Client: The target is the transcriptional regulator WhiB from Actinomycetes.

Target sequence: MDWKLDAACQGEDPERFFPVGHSGSALLQEQQAKDVCRRCPVVEQCLAWAMDTRQEFGVWGGRNEDERRSMRRRAARQTRTDTSRS

Starting minibinder: SLARRARRDFRIFLRLMKRTPGGAPSPEAVETMQGVYDAIDELLPDNPFVKRSRRRFTAARKSGSLSRSAMRSSQRRANHWIAMLIEPIIKAQ

Co-folded model of the target and the binder:
Amino acid sequence: MDWKLDAACQGEDPERFFPVGHSGSALLQEQQAKDVCRRCPVVEQCLAWAMDTRQEFGVWGGRNEDERRSMRRRAARQTRTDTSRS
Amino acid sequence: SLARRARRDFRIFLRLMKRTPGGAPSPEAVETMQGVYDAIDELLPDNPFVKRSRRRFTAARKSGSLSRSAMRSSQRRANHWIAMLIEPIIKAQ
């Protein structure tokens, strides 16, 4: 069964998940999007999907663009470290 | 199916945007994005956010006010609807 059918964002306006600019209202919009994701029963699957498909913009799985980029860099270092030890 | 065509046409739209980097969106890209909106609206007929976004896009197209950033905004919204709402429809068929 497709986990996307259980996602909390199914009934939301997708504009909530794509804050524009660096104003206070954009930061509030980002926080509101993350609040939806915190309640999502499939938040972990959503984040993994966004990481795997390299979504560049928006809040996915409770993480913004910069957070996901940092996670990819950390994961890349971990993979290289694991490969080097074997 | 209409869902698979919407996804295919969105992929075509993405290629068209890559062909004109930094410039005004091509008429072909605008026409393709209009078709994607039309298909998504038909697939999700009770979704008020799709209807509002499609209405805004159509109005901007008529007034000649579509910028590249507006096309990218439409791209991101369509990506969300296809990935989260339409892909499950395809898998359920």
């Amino acid at each position: 069964m497709d986990w996307k059918l259980d996602a909390a964002c199914q009934g939301e306006d997708p504009e909530r998940f794509f804050p524009v600019g660096h104003s206070g209202s954009a930061l509030l919009q980002e926080q509101q999007a993350k609040d939806v994701c915190r309640r999502c029963p499939v938040v972990e699957q959503c984040l993994a999907w966004a990481m795997d498909t390299r979504q560049e913009f928006g809040v996915w799985g409770g993480r913004n663009e910069d957070e996901r980029r940092s996670m990819r860099r950390r994961a890349a270092r971990q993979t290289r470290t694991d490969t080097s030890r074997s | 199916s209409l869902a698979r065509r919407a996804r295919r046409d969105f992929r075509i739209f993405l290629r068209l945007m890559k062909r004109t980097p930094g410039g005004a969106p091509s008429p072909e890209a605008v026409e393709t994005m209009q078709g994607v909106y039309d298909a998504i609206d038909e697939l999700l007929p009770d979704n008020p956010f799709v209807k509002r976004s499609r209405r805004r896009f159509t109005a901007a197209r008529k007034s000649g006010s579509l910028s590249r950033s507006a096309m990218r905004s439409s791209q991101r919204r369509a990506n969300h609807w296809i990935a989260m709402l339409i892909e499950p429809i395809i898998k359920a068929q």

Consultant: All structures and binding effects discussed here are computed predictions, not measurements.

Client: Is the variant with R52K, R56N, W81L and P88W an improvement over the starting design?

Consultant: No, it's a predicted step backward. In the starting binder, Arg52 and Arg56 on helix 3 form salt bridges with the target's Asp13 and Glu15. On helix 4, Trp81 rests against target Pro14, and Pro88 against target Asp2, Lys4 and Leu5. The variant has no reliable placement, so its contacts are unknown. Losing the charge at 56 or crowding position 88 could be responsible.

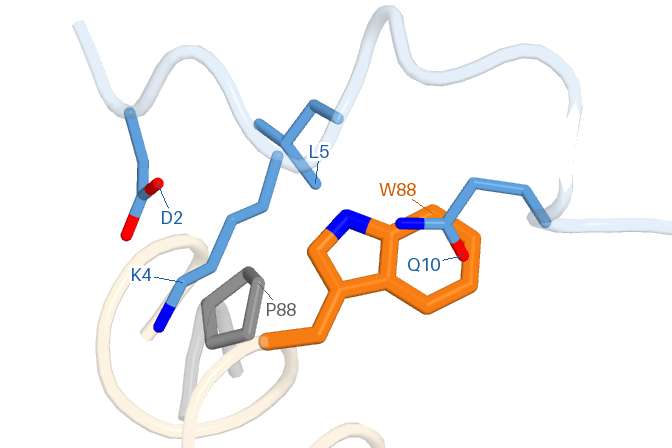
P88W overlaid on the earlier pose, with the old side chain gray, the new one orange, and target Asp2, Lys4, Leu5 and Gln10 blue. Dashes in these pictures mark polar contacts in a single prediction; the text goes by what most predictions agree on, which may be fewer bonds.

Client: Is combining F49K, W81F and K91E a neutral change for binding?

Consultant: No, it's predicted to be detrimental. The binder's Phe49 lies against target Glu12 and Asp13, and its Lys91 pairs with target Asp2. The variant removes the first ring, shrinks the one at 81, and puts a negative charge where it could repel Asp2. Its pose is uncertain, and these effects can't be separated.

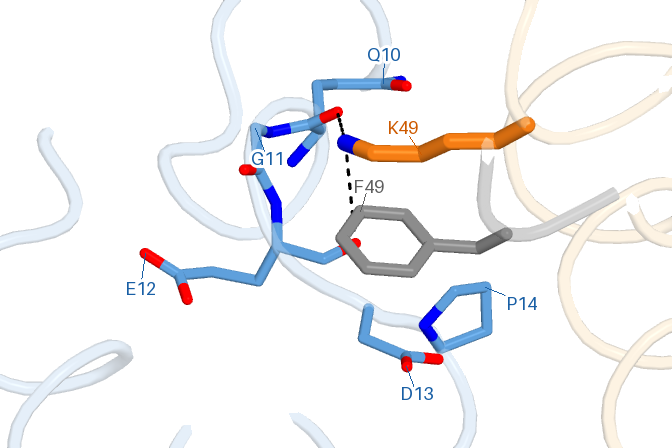
F49K beside target Gly11, Glu12, Asp13 and Pro14.

Client: Is the variant with F49E, R76V, R77D and L85I better, worse or the same?

Consultant: Worse, by prediction, with no dependable pose. Originally, binder Arg76 leans on target Phe18 and Phe57, binder Arg77 pairs with target Glu15, and binder Leu85 touches target Gln10. The new acids at 49 and 77 would face the target's acidic Glu12, Asp13 and Glu15, so repulsion is a plausible contributor.

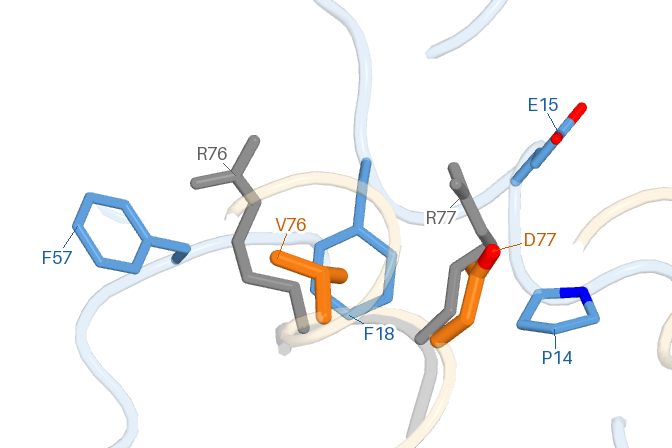
R76V and R77D overlaid on the earlier pose, near target Pro14, Glu15, Phe18 and Phe57.

Client: Are H80M, W81I and M84N together an improvement or a regression?

Consultant: A predicted regression. The binder's His80 sits against target Cys9 and Pro14. Its Met84 nestles among target Trp3, Lys4 and Trp60 and makes a backbone hydrogen bond to target Gln10. The new contacts are unresolved, but removing two rings and swapping methionine for a short polar side chain probably spoils this packing.

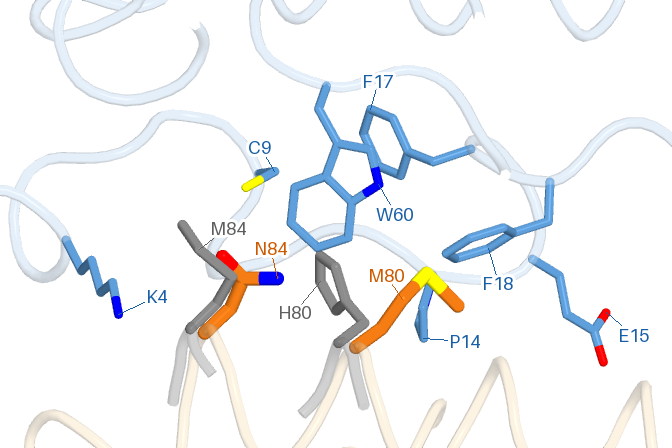
M84N and H80M overlaid on the earlier pose, near target Lys4, Cys9, Pro14, Phe18 and Trp60.

Client: Does the variant with R52E, R77E, A83S and L85Y outperform the starting design?

Consultant: No, it's expected to underperform, and how it would dock is unclear. Two binder arginines that pair with target Asp13 and Glu15 become acids, likely turning attraction into repulsion. Binder Ala83, which touches target Trp49, also turns polar, and position 85 grows bulkier.

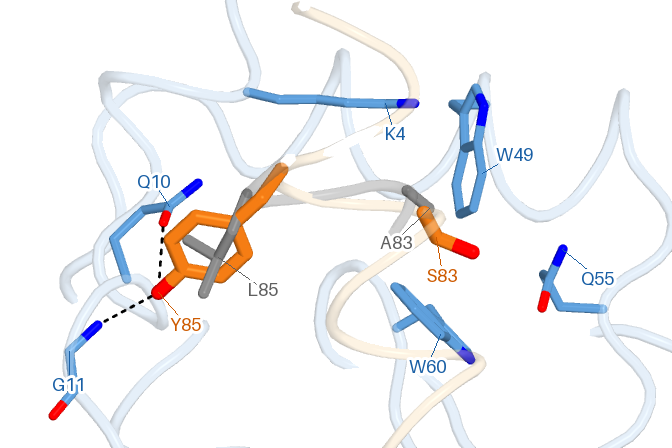
A83S and L85Y with target Lys4, Gln10, Trp49 and Trp60.

Client: What consequence does L85Y have on its own?

Consultant: Predicted binding becomes weaker. Leucine here touches target Gln10, whereas the tyrosine variant has no trustworthy pose. A large, rigid ring may fit this spot poorly. The starting design remains the parent sequence.

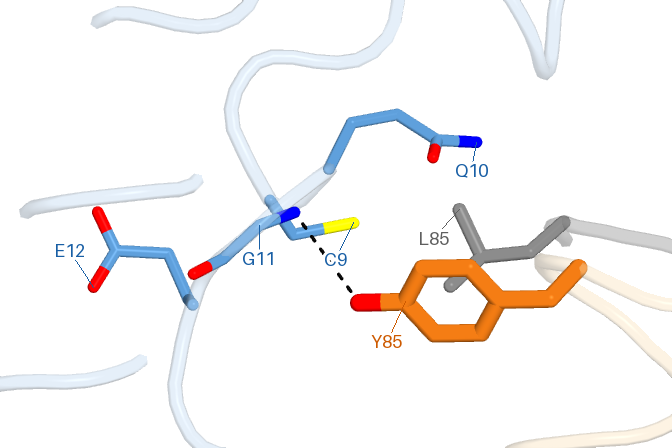
L85Y near target Cys9, Gln10, Gly11 and Glu12.

Client: Is the R77I variant an improvement over the parent sequence?

Consultant: Yes, a large predicted improvement. Isoleucine gives up arginine's salt bridge to target Glu15 but still touches that residue, and it adds contact with target Pro14 and Phe18. A compact hydrophobic side chain seems to suit those nonpolar rings. Meanwhile binder Arg52 picks up a salt bridge to Glu15, perhaps compensating, and binder Leu85 eases away from target Gln10. R77I is carried forward.

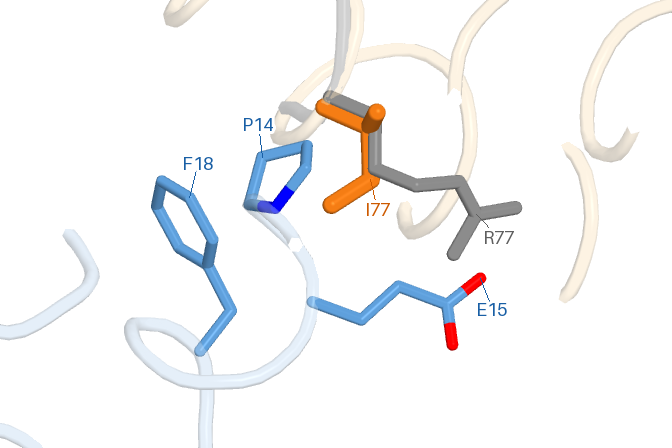
R77I with target Pro14, Glu15 and Phe18.

Client: Is adding N79D, A83R and L85V a neutral change?

Consultant: No, it's predicted to be highly detrimental. Binder position 79 loses its hydrogen bond to target Gln55. Arginine at 83 still touches target Trp49 but lacks alanine's backbone hydrogen bond to target Lys4, while valine at 85, like leucine, only grazes target Gln10. Despite some gains elsewhere, binder His80 loses target Phe18, and binder Lys91 loses its salt bridge. The bulky arginine may displace helix 4, though that substitution isn't isolated.

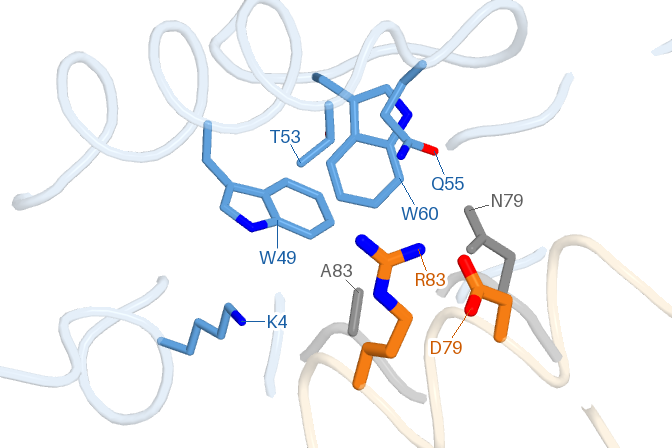
A83R and N79D with target Lys4, Trp49, Gln55 and Trp60.

Client: Is the variant with F49H, S73R and W81F better, worse or the same as the parent sequence?

Consultant: Better, in the predictions. Binder Ser73 has no lasting contact, but arginine reaches target Glu15 for a salt bridge and hydrogen-bonds to the backbone of target Phe18. Histidine at 49 keeps the ring packing and adds a hydrogen bond to the backbone of target Gly11. Phenylalanine at 81 covers target Pro14, as tryptophan does. The new polar contacts may outweigh two lost salt bridges, from binder Arg52 to target Glu15 and binder Lys91 to target Asp2. All three substitutions are kept.

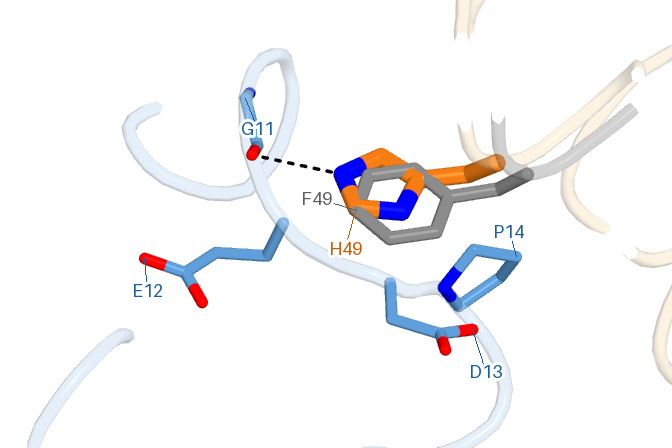
F49H with target Gly11, Glu12, Asp13 and Pro14.

Client: Are S53H, S65R, S74Q and L85K an improvement or a regression?

Consultant: A predicted improvement. Unlike serine, histidine at 53 reaches target Asp13 and Glu15, hydrogen-bonding to the former. Lysine at 85 turns a glancing contact into hydrogen bonds with the side chain and backbone of target Gln10. These are the likeliest contributors, since positions 65 and 74 make no steady contact before or after. Binder Ile77 does slip off target Pro14 and Phe18. All four substitutions join the parent sequence.

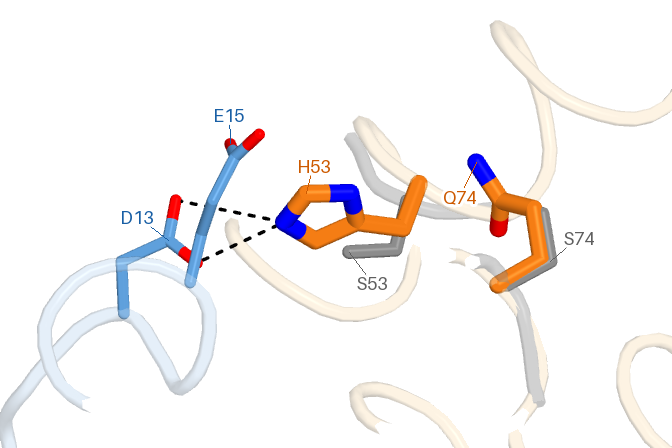
S53H and S74Q with target Asp13 and Glu15.

Client: Does the variant with R76M, F81M, M84E and K85T outperform that parent sequence?

Consultant: No, it's predicted to underperform badly, with no credible pose. Glutamate at 84 would put a charge where methionine lies against target Lys4 and Trp60, and burying a charge is costly. Threonine at 85 may also be too short for target Gln10, and the binder loses its ring against target Pro14.

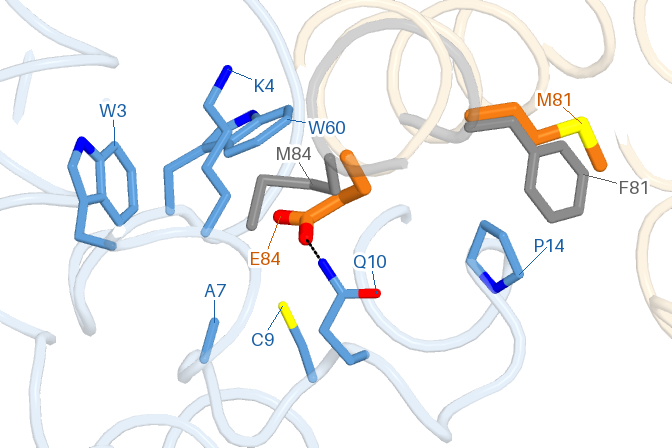
M84E and F81M with target Trp3, Lys4, Gln10, Pro14 and Trp60.

Client: What consequence does N79S have?

Consultant: Essentially none; predicted binding is about the same. The hydrogen bond to target Gln55 disappears, and serine merely brushes target Phe18, so that bond appears dispensable. The parent sequence keeps asparagine.

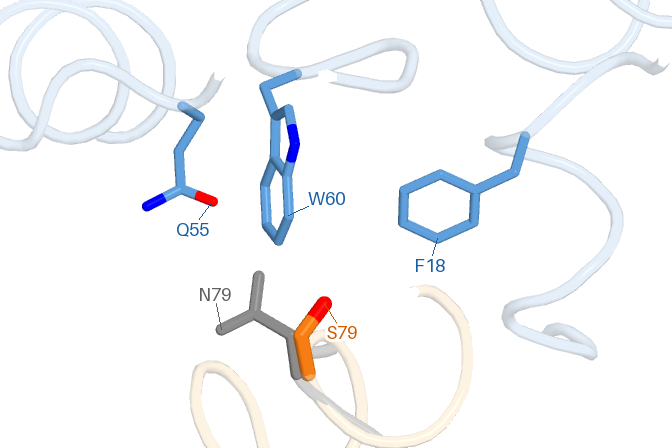
N79S with target Phe18, Gln55 and Trp60.

Client: Is the variant with R52L, R73K, I77L and N79L an improvement?

Consultant: No, it's predicted to be on par. Lysine at 73 preserves the salt bridge to target Glu15, though not the backbone hydrogen bond, and leucine at 77 contacts target Pro14 and Glu15. The leucines at 52 and 79 give up polar links to target Asp13 and Gln55, while binder His49 gains a hydrogen bond to that aspartate's backbone. Keeping similar chemistry at 73 and 77 may explain the tolerance. None of these is adopted.

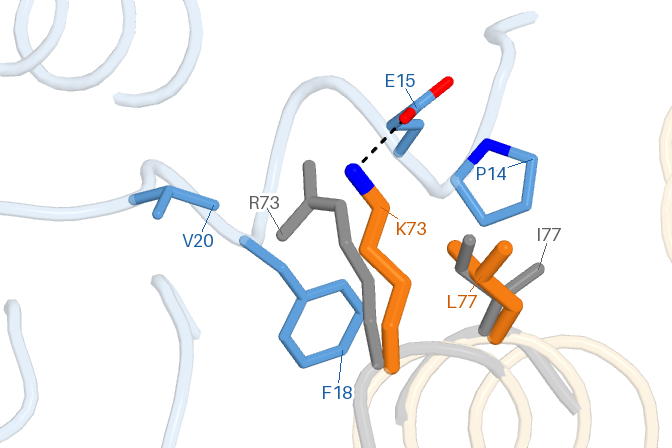
R73K and I77L with target Pro14, Glu15, Phe18 and Val20.

Client: Is the combination of R52A, H53L, R56V and M84E neutral?

Consultant: No, it's very detrimental to modelled binding, and no reliable pose emerges. Helix 3 loses the side chains that form salt bridges and a hydrogen bond with target Asp13 and Glu15, while position 84 again turns acidic. Both variants containing M84E fare far worse, which casts suspicion on it, but each carries other substitutions.

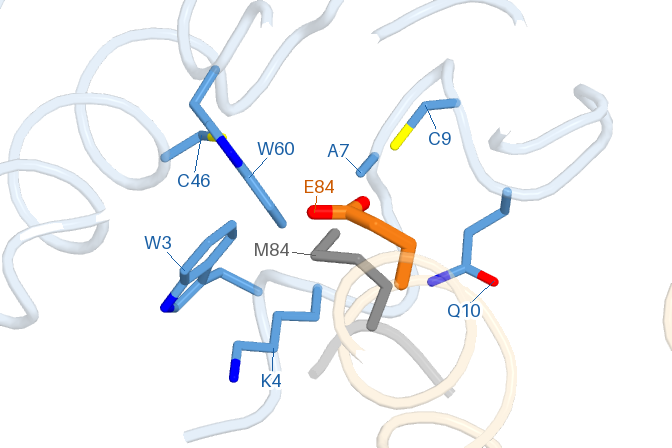
M84E overlaid on the earlier pose, near target Trp3, Lys4, Cys9 and Trp60.

Client: Is R76N better, worse or the same as the parent sequence?

Consultant: About the same, as computed. Asparagine still meets target Phe18 and Phe57, and binder Arg72 also comes to rest on Phe57, although binder His49 and Arg73 lose their hydrogen bonds to the target backbone. A positive charge at 76 seems unnecessary. The parent sequence is unchanged.

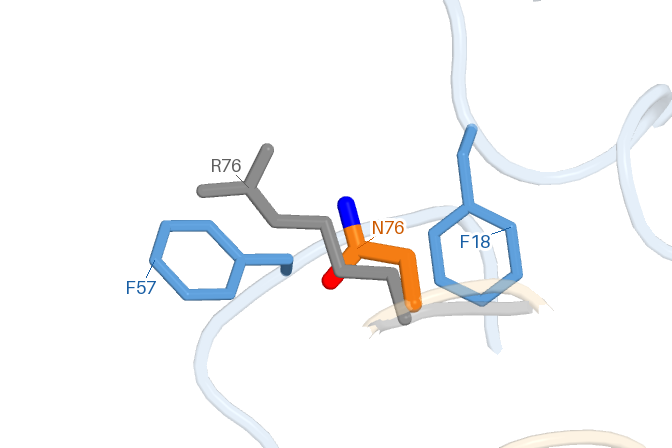
R76N with target Phe18 and Phe57.

Client: Is F81W an improvement or a regression?

Consultant: Neither; it's predicted to perform on par. Either ring covers target Pro14. Binder Ile77 regains that proline, while binder His49, His53 and Lys91 each give up some contact. The position appears to accept both aromatics, and phenylalanine stays.

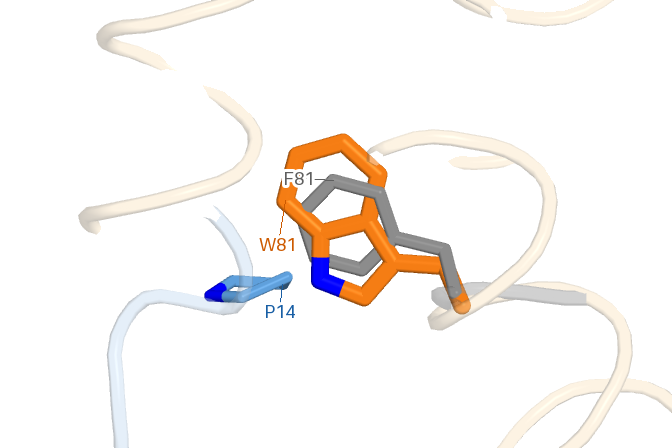
F81W with target Pro14.

Client: Which design is best overall?

Consultant: The one carrying F49H, S53H, S65R, S73R, S74Q, R77I, W81F and L85K. It is predicted to bind far better than the start, with a confidently modelled interface.

Its sequence: SLARRARRDFRIFLRLMKRTPGGAPSPEAVETMQGVYDAIDELLPDNPHVKRHRRRFTAARKSGRLSRSAMRRQQRIANHFIAMKIEPIIKAQ

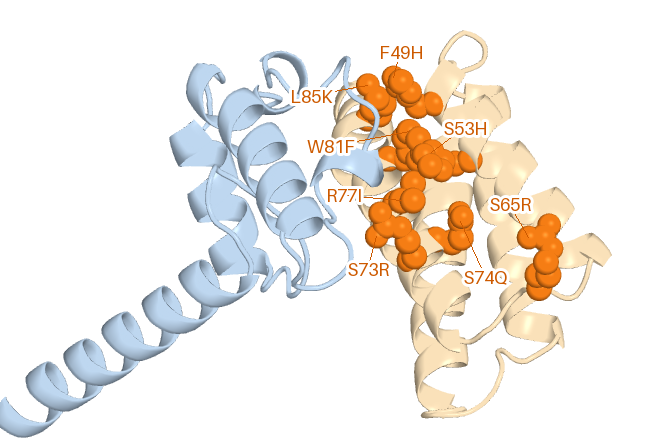
The whole final complex, with the target pale blue, the binder pale orange, and side chains that differ from the start as orange spheres.

Client: What does this target want from a binder?

Consultant: The predictions favor close packing along binder helix 4. The clearest gain is isoleucine replacing arginine at 77, and leucine also seems tolerated there. They favor an aromatic at 81 against target Pro14 and, on evidence from combined substitutions only, keeping His80, a small Ala83 by target Trp49, Met84 by target Trp60, and Pro88.

Around that core, they favor positive charges and hydrogen-bond donors. Binder His49, His53, Arg56 and arginine or lysine at 73 face the target's acidic stretch from Glu12 to Glu15, and binder Lys85 engages target Gln10. Binder positions 52, 76 and 79 allow some latitude.

They disfavor tyrosine at 85 and, less certainly, acids facing that acidic stretch, short polar or acidic residues at 84, and bulky side chains at 83 or 88.